Designing an antibody Fv against a bacterial nuclear transport factor 2 family protein

A histidine in a loop of the target, reached by both antibody chains, was the most distinctive residue of this site. The target was a bacterial protein of the nuclear transport factor 2 family, possibly a single domain of it. All structures here were modeled, and the effects on binding were estimated from those models without any experimental test.

Target sequence: MTTKEIVDKYFECVNKGDWDGWLELFDDKVVMDEQMLGHIEGRKDLAKGIEGLRSNKDFHNYPQEIVIEGERAVVICHLTTPFHNNKIDIRVANFYKIKNGKIVYFANFHDTAPFKG

Starting heavy and light variable domains: VH: DVQLQESGPSLVKPSQTLSLTCSVTGDSFTGIFSSWIRKFPGNRLEYMGYVMRTGITNYNPSLKSRISITRDTSKNQYYLDLNSVTTEDTATYYCANGLPDYWGQGTLVTVSA VL: DIVLTQSPATLSVTPGNSVSLSCRASQSVSNQLHWYQQKSHESPRLLIKFATKLESGIPSRFSGSGSGTDFTLSINSVETEDFGMYFCQQSNNLPHTFGGGTKLEIK

Folding the sequences together gives this model.
């Protein structure tokens, strides 16, 4: 799969709640710097980190702008999800490094103030 | 796989700060929330609040500015500080992770003059 | 705060019989309701998460049902080890809240 195809599949899986398909996009030894979950190493720990999302049918993340250079991508996207007493509605920047058709590094960046009580 | 253990004083005087430590062993990733929960005499449970691996906190509004939950990832520990305690803060205090999936054994803290 | 009302407060049962425990929320908590067992001098143990999902290592005689405001924990063929306190907890709204508990005791 090309970098573009992997990025498109990433959002397809998120928005239809296909978390098993989503996990398959990642290298077994992926490194992730997720702004809420922190630093994660390996697909196994990533699967633990998203366990709560499997039950969240209102978690949606829509790509708005996609910038690709070789095996790297930046996506500006629009995240909506319930979080406790609030509905989150924020812009997020996702950064991807792809190697051998798999995501080997991911990071996201967004405002965390809406997640504080 | 994951074990949590509370430690700290069992007796605290009114107006003092109650400080407890939760030590976490096992899997280094223990879920999103590291929390404190207390059980009052009479079986009432109260969720006090949580801290995330990233330092984001959410507290029960009933505890307002009295509560602080912090963490030290280098020690696999997180902490409860509850200021200005009264006899009404007498309870068994649990540290817990996840929903919670994992609970410590609990520690009874008595607030008495 | 979301109030969780558990009923009955005490439930007496002969081992081998089946029981149902009720938890009612003051407003919708979606599927964000969890069930715990607590025996004397022990910490709570998670039984059911997200209303219906059995926690790993929990016997299959335990099951959960419901969504929104009305939830049920069912125990098919109660065993002597099942006696103790049962609590429901919601995680949909802050603060997270617990029900007042149901004591399951031998008849």
């Amino acid at each position: 799969m090309t970098t573009k195809e992997i990025v498109d599949k990433y959002f397809e899986c998120v928005n239809k709640g296909d978390w098993d398909g989503w996990l398959e996009l990642f290298d077994d030894k992926v490194v992730m710097d997720e702004q809420m979950l922190g630093h994660i190493e390996g697909r196994k720990d990533l699967a633990k980190g998203i366990e709560g999302l499997r039950s969240n049918k209102d978690f949606h993340n829509y790509p708005q702008e996609i910038v690709i250079e070789g095996e790297r991508a930046v996506v500006i996207c629009h995240l909506t999800t319930p979080f406790h007493n609030n509905k989150i509605d924020i812009r997020v920047a996702n950064f991807y490094k792809i190697k051998n058709g798999k995501i080997v590094y991911f990071a996201n960046f967004h405002d965390t103030a809406p997640f504080k009580g | 796989d994951v074990q949590l253990q509370e430690s700290g004083p069992s007796l605290v005087k009114p107006s003092q700060t109650l400080s407890l430590t939760c030590s976490v062993t096992g899997d280094s990733f223990t879920g999103i929330f590291s929390s404190w929960i207390r059980k009052f005499p009479g079986n009432r449970l109260e969720y006090m609040g949580y801290v995330m691996r990233t330092g984001i906190t959410n507290y029960n509004p009933s505890l307002k500015s009295r509560i602080s939950i912090t963490r030290d990832t280098s020690k696999n520990q997180y902490y409860l500080d509850l200021n200005s305690v009264t006899t009404e803060d007498t309870a068994t205090y649990y540290c817990a992770n996840g929903l919670p999936d994992y609970w410590g054994q609990g520690t009874l803290v008595t607030v008495s003059a | 705060d979301i109030v969780l009302t558990q009923s009955p407060a005490t439930l007496s049962v002969t081992p081998g019989n089946s029981v149902s425990l009720s938890c009612r929320a003051s407003q919708s908590v979606s599927n964000q309701l969890h069930w715990y067992q607590q025996k004397s001098h022990e910490s709570p143990r998670l039984l059911i998460k997200f209303a219906t999902k059995l926690e790993s290592g929990i016997p299959s005689r335990f099951s959960g049902s419901g969504s929104g405001t009305d939830f049920t924990l069912s125990i098919n063929s109660v065993e002597t080890e099942d006696f103790g306190m049962y609590f429901c907890q919601q995680s949909n709204n802050l603060p997270h809240t617990f029900g007042g508990g149901t004591k399951l005791e031998i008849k």

Numbering runs sequentially along each chain and follows no antibody scheme. The histidine, target H84, lay between heavy Y50 and light L94, with target F83 and N85 on either side of it in sequence. The site also offered a hydrophobic patch at target M36 and L37, a helix carrying D45, K48 and E51, and a C-terminal stretch from T112 to G117.

Candidate 1. The effect of heavy N58R on predicted binding, judged against the starting design, was a large reduction. Heavy N58, in CDR-H2, had hydrogen-bonded to the backbone of target F115 and G117. With arginine there, the model could not place the antibody reliably. A long, charged side chain may not have fitted where a short amide had met the target's main chain.

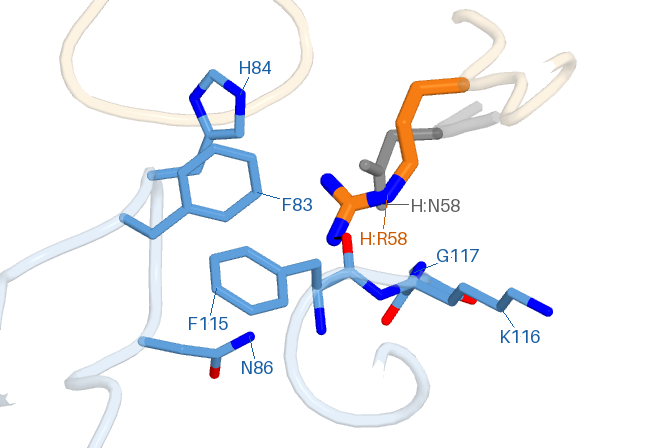
Heavy N58R near target F83, H84 and F115 to G117, with the old side chain gray, the new one orange and target residues blue. In every panel, a dashed line is a polar contact in that particular model; the description keeps to bonds found in a majority of the models.

Candidate 2. Judged against the starting design, the heavy N58Q variant's modeled hold on the target was much looser. Glutamine kept the amide that had bonded to target F115 and G117 and added only a methylene, yet no dependable complex emerged. This suggested that length mattered at the position even when charge was unchanged.

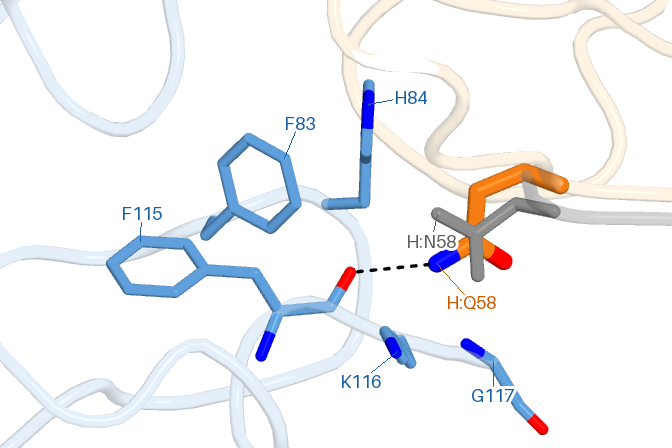
Heavy N58Q beside target F83, H84, F115, K116 and G117.

Candidate 3. The complex with the antibody bearing heavy Y50L + light N92M was predicted to be far looser than the starting one. Heavy Y50, in CDR-H2, had rested against target H84 and hydrogen-bonded to it, whereas light N92, in CDR-L3, had only grazed target H84 and N85. The variant's position on the target was uncertain. Losing the tyrosine's ring and hydroxyl was the more obvious suspect, but the pairing could not establish that.

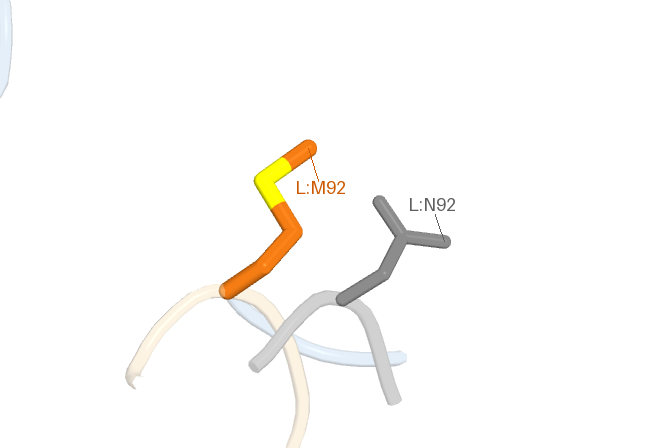
Light N92M, with no target residue close enough to be drawn.

Candidate 4. With light E55D, computed binding stayed about where it was. Neither acid at this CDR-L2 position made a lasting contact with the target, which was probably why shortening it mattered little. Light K49 came into closer contact with target E51, to no evident benefit, and the starting design remained the best design so far.

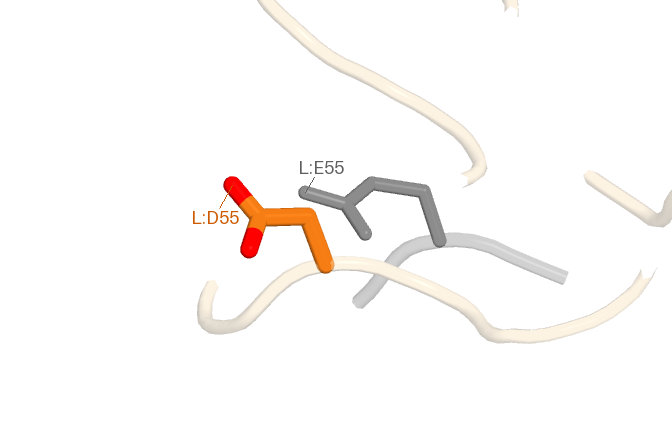
Light E55D, with no target residue within drawing range.

Candidate 5. The affinity of the heavy N58H + light N92D variant was estimated to be far lower than that of the starting design. A bulkier ring replaced the amide that had bonded to the backbone of target F115 and G117, and an acid appeared at the fringe of target H84 and N85. The model settled on no clear arrangement. The result agreed with the earlier changes at heavy 58, although the light-chain change could have contributed.

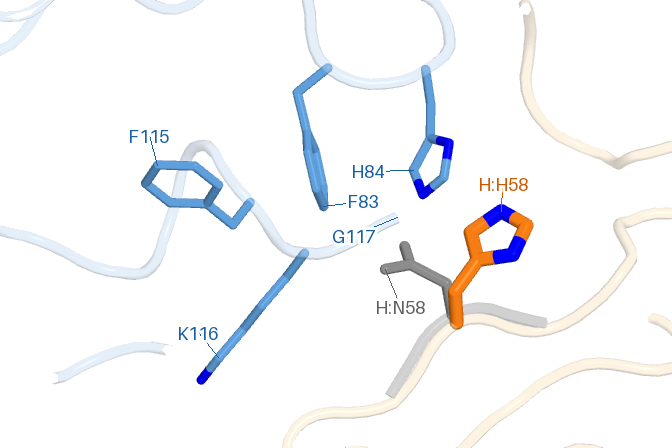
Heavy N58H laid onto the earlier design's pose, near target F83, H84 and F115 to G117.

Candidate 6. The effect of light F50W + light N93Y on predicted binding was neutral. In CDR-L2, light F50 had leaned on target S55, while the tryptophan lay against target E51 and G52, where glycine leaves room for a flat ring. Light N31 gained a hydrogen bond to target S55. In CDR-L3, however, light Y93 only brushed the loop where the asparagine had sat against target N85, and heavy Y50 lost its close fit with target H84. Gains and losses may have canceled, and neither change was kept.

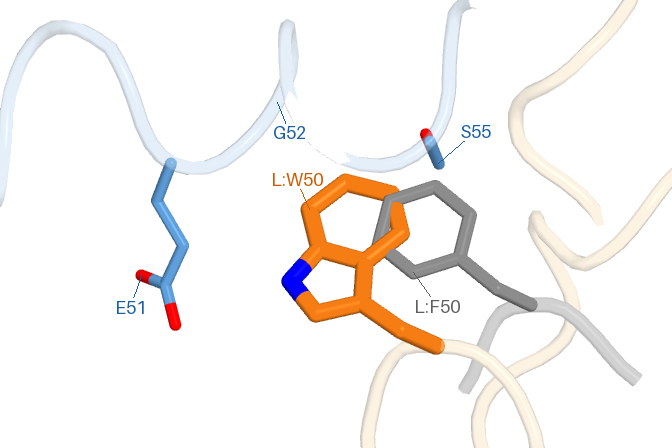
Light F50W beside target E51, G52 and S55.

Candidate 7. Judged against the starting design, the heavy Y50T + light N93T variant's predicted hold was much looser. Both original residues had touched the same target loop, heavy Y50 at H84 and light N93 at N85, and no trustworthy complex was found without them. Threonine has a hydroxyl but is probably too short to stand in for tyrosine. The share of each change was unresolved.

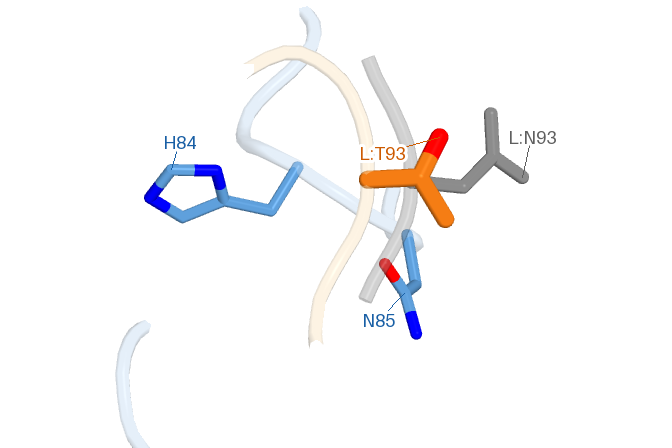
Light N93T next to target H84 and N85.

Candidate 8. The complex with the antibody bearing heavy Y50M was likely far looser than the starting one, according to the model. The binding arrangement again became uncertain, this time from the loss of heavy Y50 alone. Methionine offers neither a flat face nor a hydroxyl for target H84. Together with the leucine and threonine variants, this suggested that the position needed a large, rigid aromatic side chain.

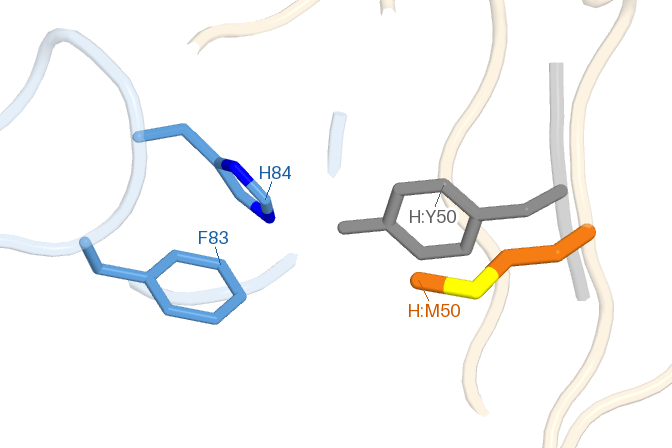
Heavy Y50M facing target F83 and H84.

Candidate 9. With heavy M52I + light L94N, computed binding went down sharply. Heavy M52, in CDR-H2, had lain against target M36. Light L94, in CDR-L3, had covered target H84 while its backbone hydrogen-bonded to target N85. The variant could not be placed with confidence. Branching at the first position or polarity at the second could have spoiled a nonpolar fit, and the two were not tested separately.

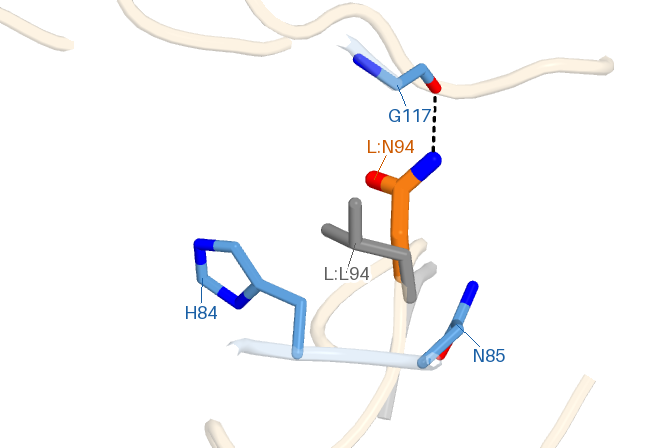
Light L94N near target H84, N85 and G117.

Candidate 10. The heavy D27N variant's affinity was estimated to be higher than that of the starting design. Heavy D27, in CDR-H1, had formed a salt bridge with target K48 but had also sat near the like charge of target D45. The neutral asparagine gave up both interactions and only skimmed target D45. Heavy F29 gained contact with target L37 and a backbone hydrogen bond to target D45, and heavy I56 reached target F115 as heavy N58 lost its bond there. Removing the repulsion apparently let the loop settle, which outweighed the salt bridge. This became the best design so far.

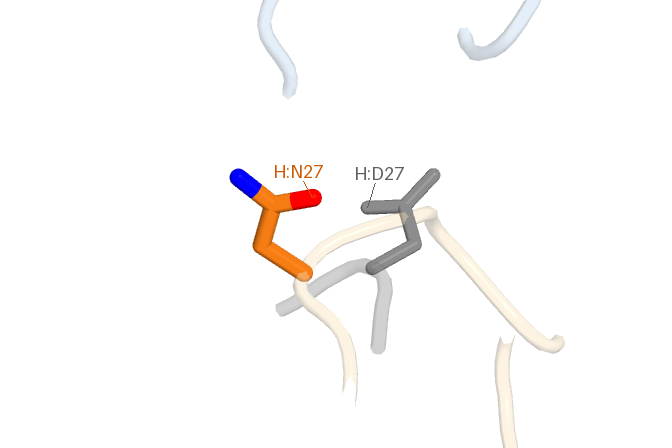
Heavy D27N, with the earlier antibody laid onto the variant's pose and no target residue near enough to be drawn.

Candidate 11. The effect of heavy F29R on predicted binding, judged against the best design so far, was a large reduction. The CDR-H1 phenylalanine had nestled among target L37, I40, D45, K48 and G49. Arginine kept only D45 and K48 of these, and the backbone hydrogen bond to target D45 disappeared, as did the salt bridge from heavy D101 to target K48. Despite its charged rim, this hollow seemed to need a hydrophobic occupant.

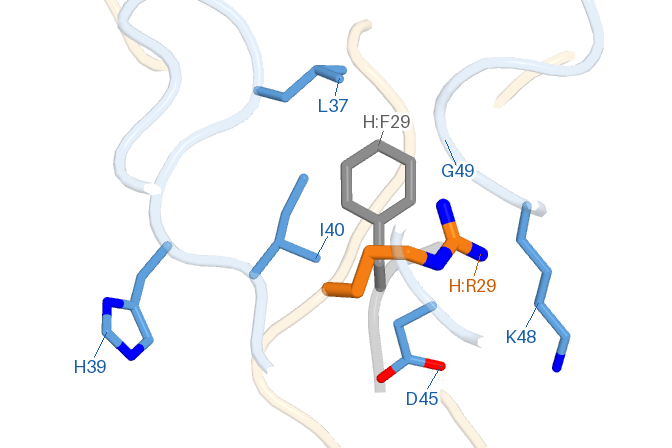
Heavy F29R among target L37, H39, I40, D45, K48 and G49.

Candidate 12. Judged against the best design so far, the heavy I32L + heavy F33Y variant's modeled hold was firmer. In CDR-H1, heavy I32 had touched target L37, and leucine, branching farther from the backbone, reached target M36 as well. Heavy F33 had contacted target F83 and H84, while tyrosine stayed against H84 and added a hydrogen bond to it. Either change could have supplied the gain, which came even though heavy D101 drew near the like charge of target E51. Both were carried forward.

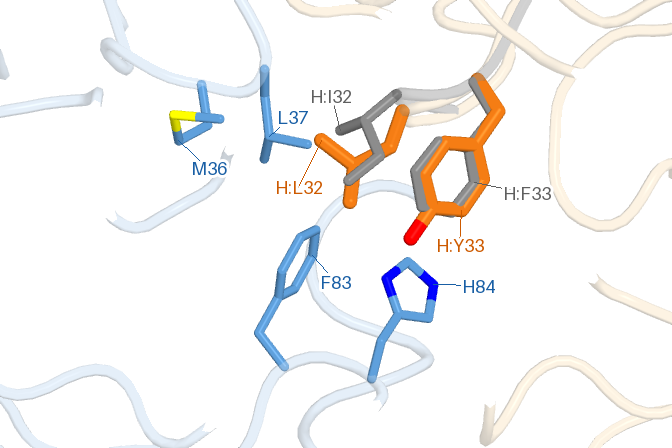
Heavy I32L and F33Y with target M36, L37, F83 and H84.

Candidate 13. The complex with the antibody bearing heavy S28P + heavy N58R was predicted to be much looser than with the best design so far, and its geometry was unresolved. Heavy S28 had made only glancing contact with target D45, and heavy N58 no longer touched the target consistently. Lost hydrogen bonds were therefore a poor explanation. Arginine may again have been too large, or proline may have distorted CDR-H1.

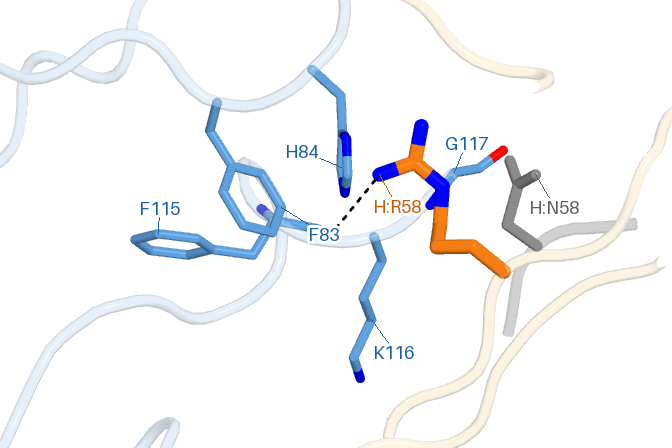
Heavy N58R near target F83, H84, F115, K116 and G117.

Candidate 14. With heavy L32F + heavy D101W, computed binding fell far below that of the best design so far. Heavy F32 left target M36 and spread over target L37, I40, K48 and G49, while heavy F29 lost target L37, I40 and its backbone bond to D45. The two rings appeared to compete for one hollow. In CDR-H3, heavy W101 lay against target E51, removing a repulsion but also the salt bridge to target K48. New CDR-H2 contacts with target M36 and H84 did not compensate, and neither change could be singled out.

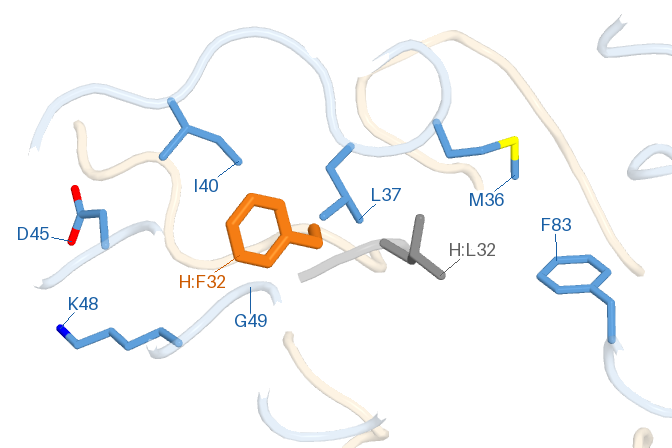
Heavy L32F with target M36, L37, I40, D45, K48, G49 and F83.

Candidate 15. The heavy Y102I variant's affinity was estimated to be close to that of the best design so far. The CDR-H3 tyrosine had just reached target K48, and isoleucine made no steady contact, so little was probably at stake. Heavy R53 gained contact with target G38, and heavy D101 was no longer near target E51. The change was not kept.

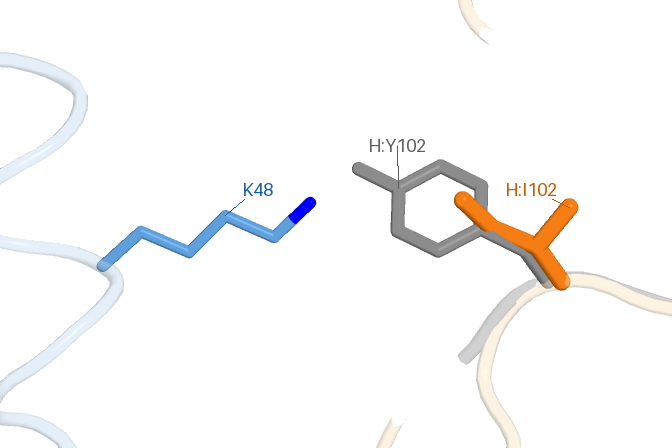
Heavy Y102I near target K48.

Candidate 16. The effect of light S91D on predicted binding, judged against the best design so far, was an improvement, and it was kept. Serine and aspartate at this CDR-L3 position both had only marginal contact with target H84. Heavy R53 met target G38 and heavy D101 moved clear of target E51, but the same shifts had brought no gain in candidate 15. The contacts thus left the result unexplained.

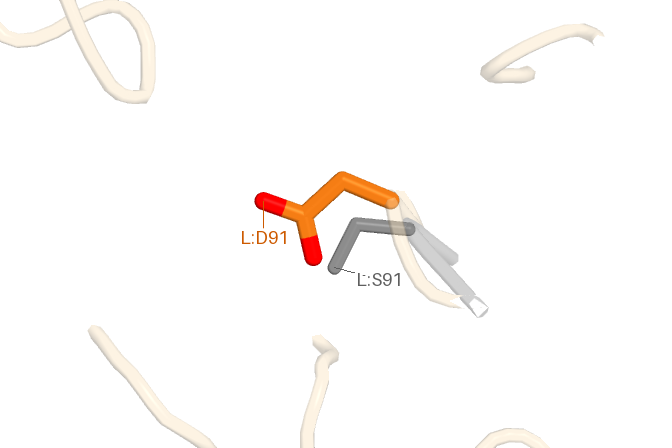
Light S91D, with no target residue close enough to be shown.

The best design overall was candidate 16, carrying heavy D27N + I32L + F33Y and light S91D. Its interface was modeled with confidence, and it was predicted to bind far better than the start.

Final sequences: VH: DVQLQESGPSLVKPSQTLSLTCSVTGNSFTGLYSSWIRKFPGNRLEYMGYVMRTGITNYNPSLKSRISITRDTSKNQYYLDLNSVTTEDTATYYCANGLPDYWGQGTLVTVSA VL: DIVLTQSPATLSVTPGNSVSLSCRASQSVSNQLHWYQQKSHESPRLLIKFATKLESGIPSRFSGSGSGTDFTLSINSVETEDFGMYFCQQDNNLPHTFGGGTKLEIK

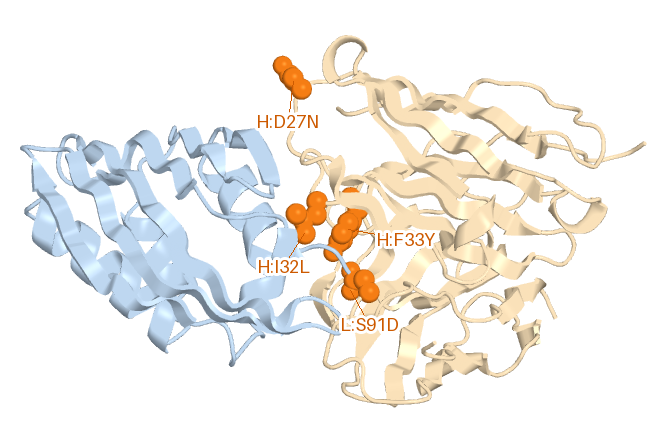
The whole final complex, with the target pale blue, the antibody pale orange and side chains that differ from the start as orange spheres.

The predictions favored enclosing target H84 with tyrosines at heavy 33 and 50, leucine at light 94 and histidine at light 96, with heavy Y33 and light H96 supplying the final hydrogen bonds. Of these, only heavy 50 was tested alone, and light 96 was never varied. The hydrophobic patch favored phenylalanine at heavy 29 against target L37 and I40, with leucine at heavy 32 across target M36, L37 and F83. On the helix, the favored design had neutral asparagine at heavy 27 near target D45, paired heavy D101 with target K48, and paired light K49 and K53 with target E51. Aspartate at light 91 was favored for no clear reason.

The predictions argued against an acid at heavy 27, arginine at heavy 29, a nonaromatic residue at heavy 50 and anything larger than asparagine at heavy 58. A second ring at heavy 32 was also suspect, though it was seen only alongside the loss of heavy D101.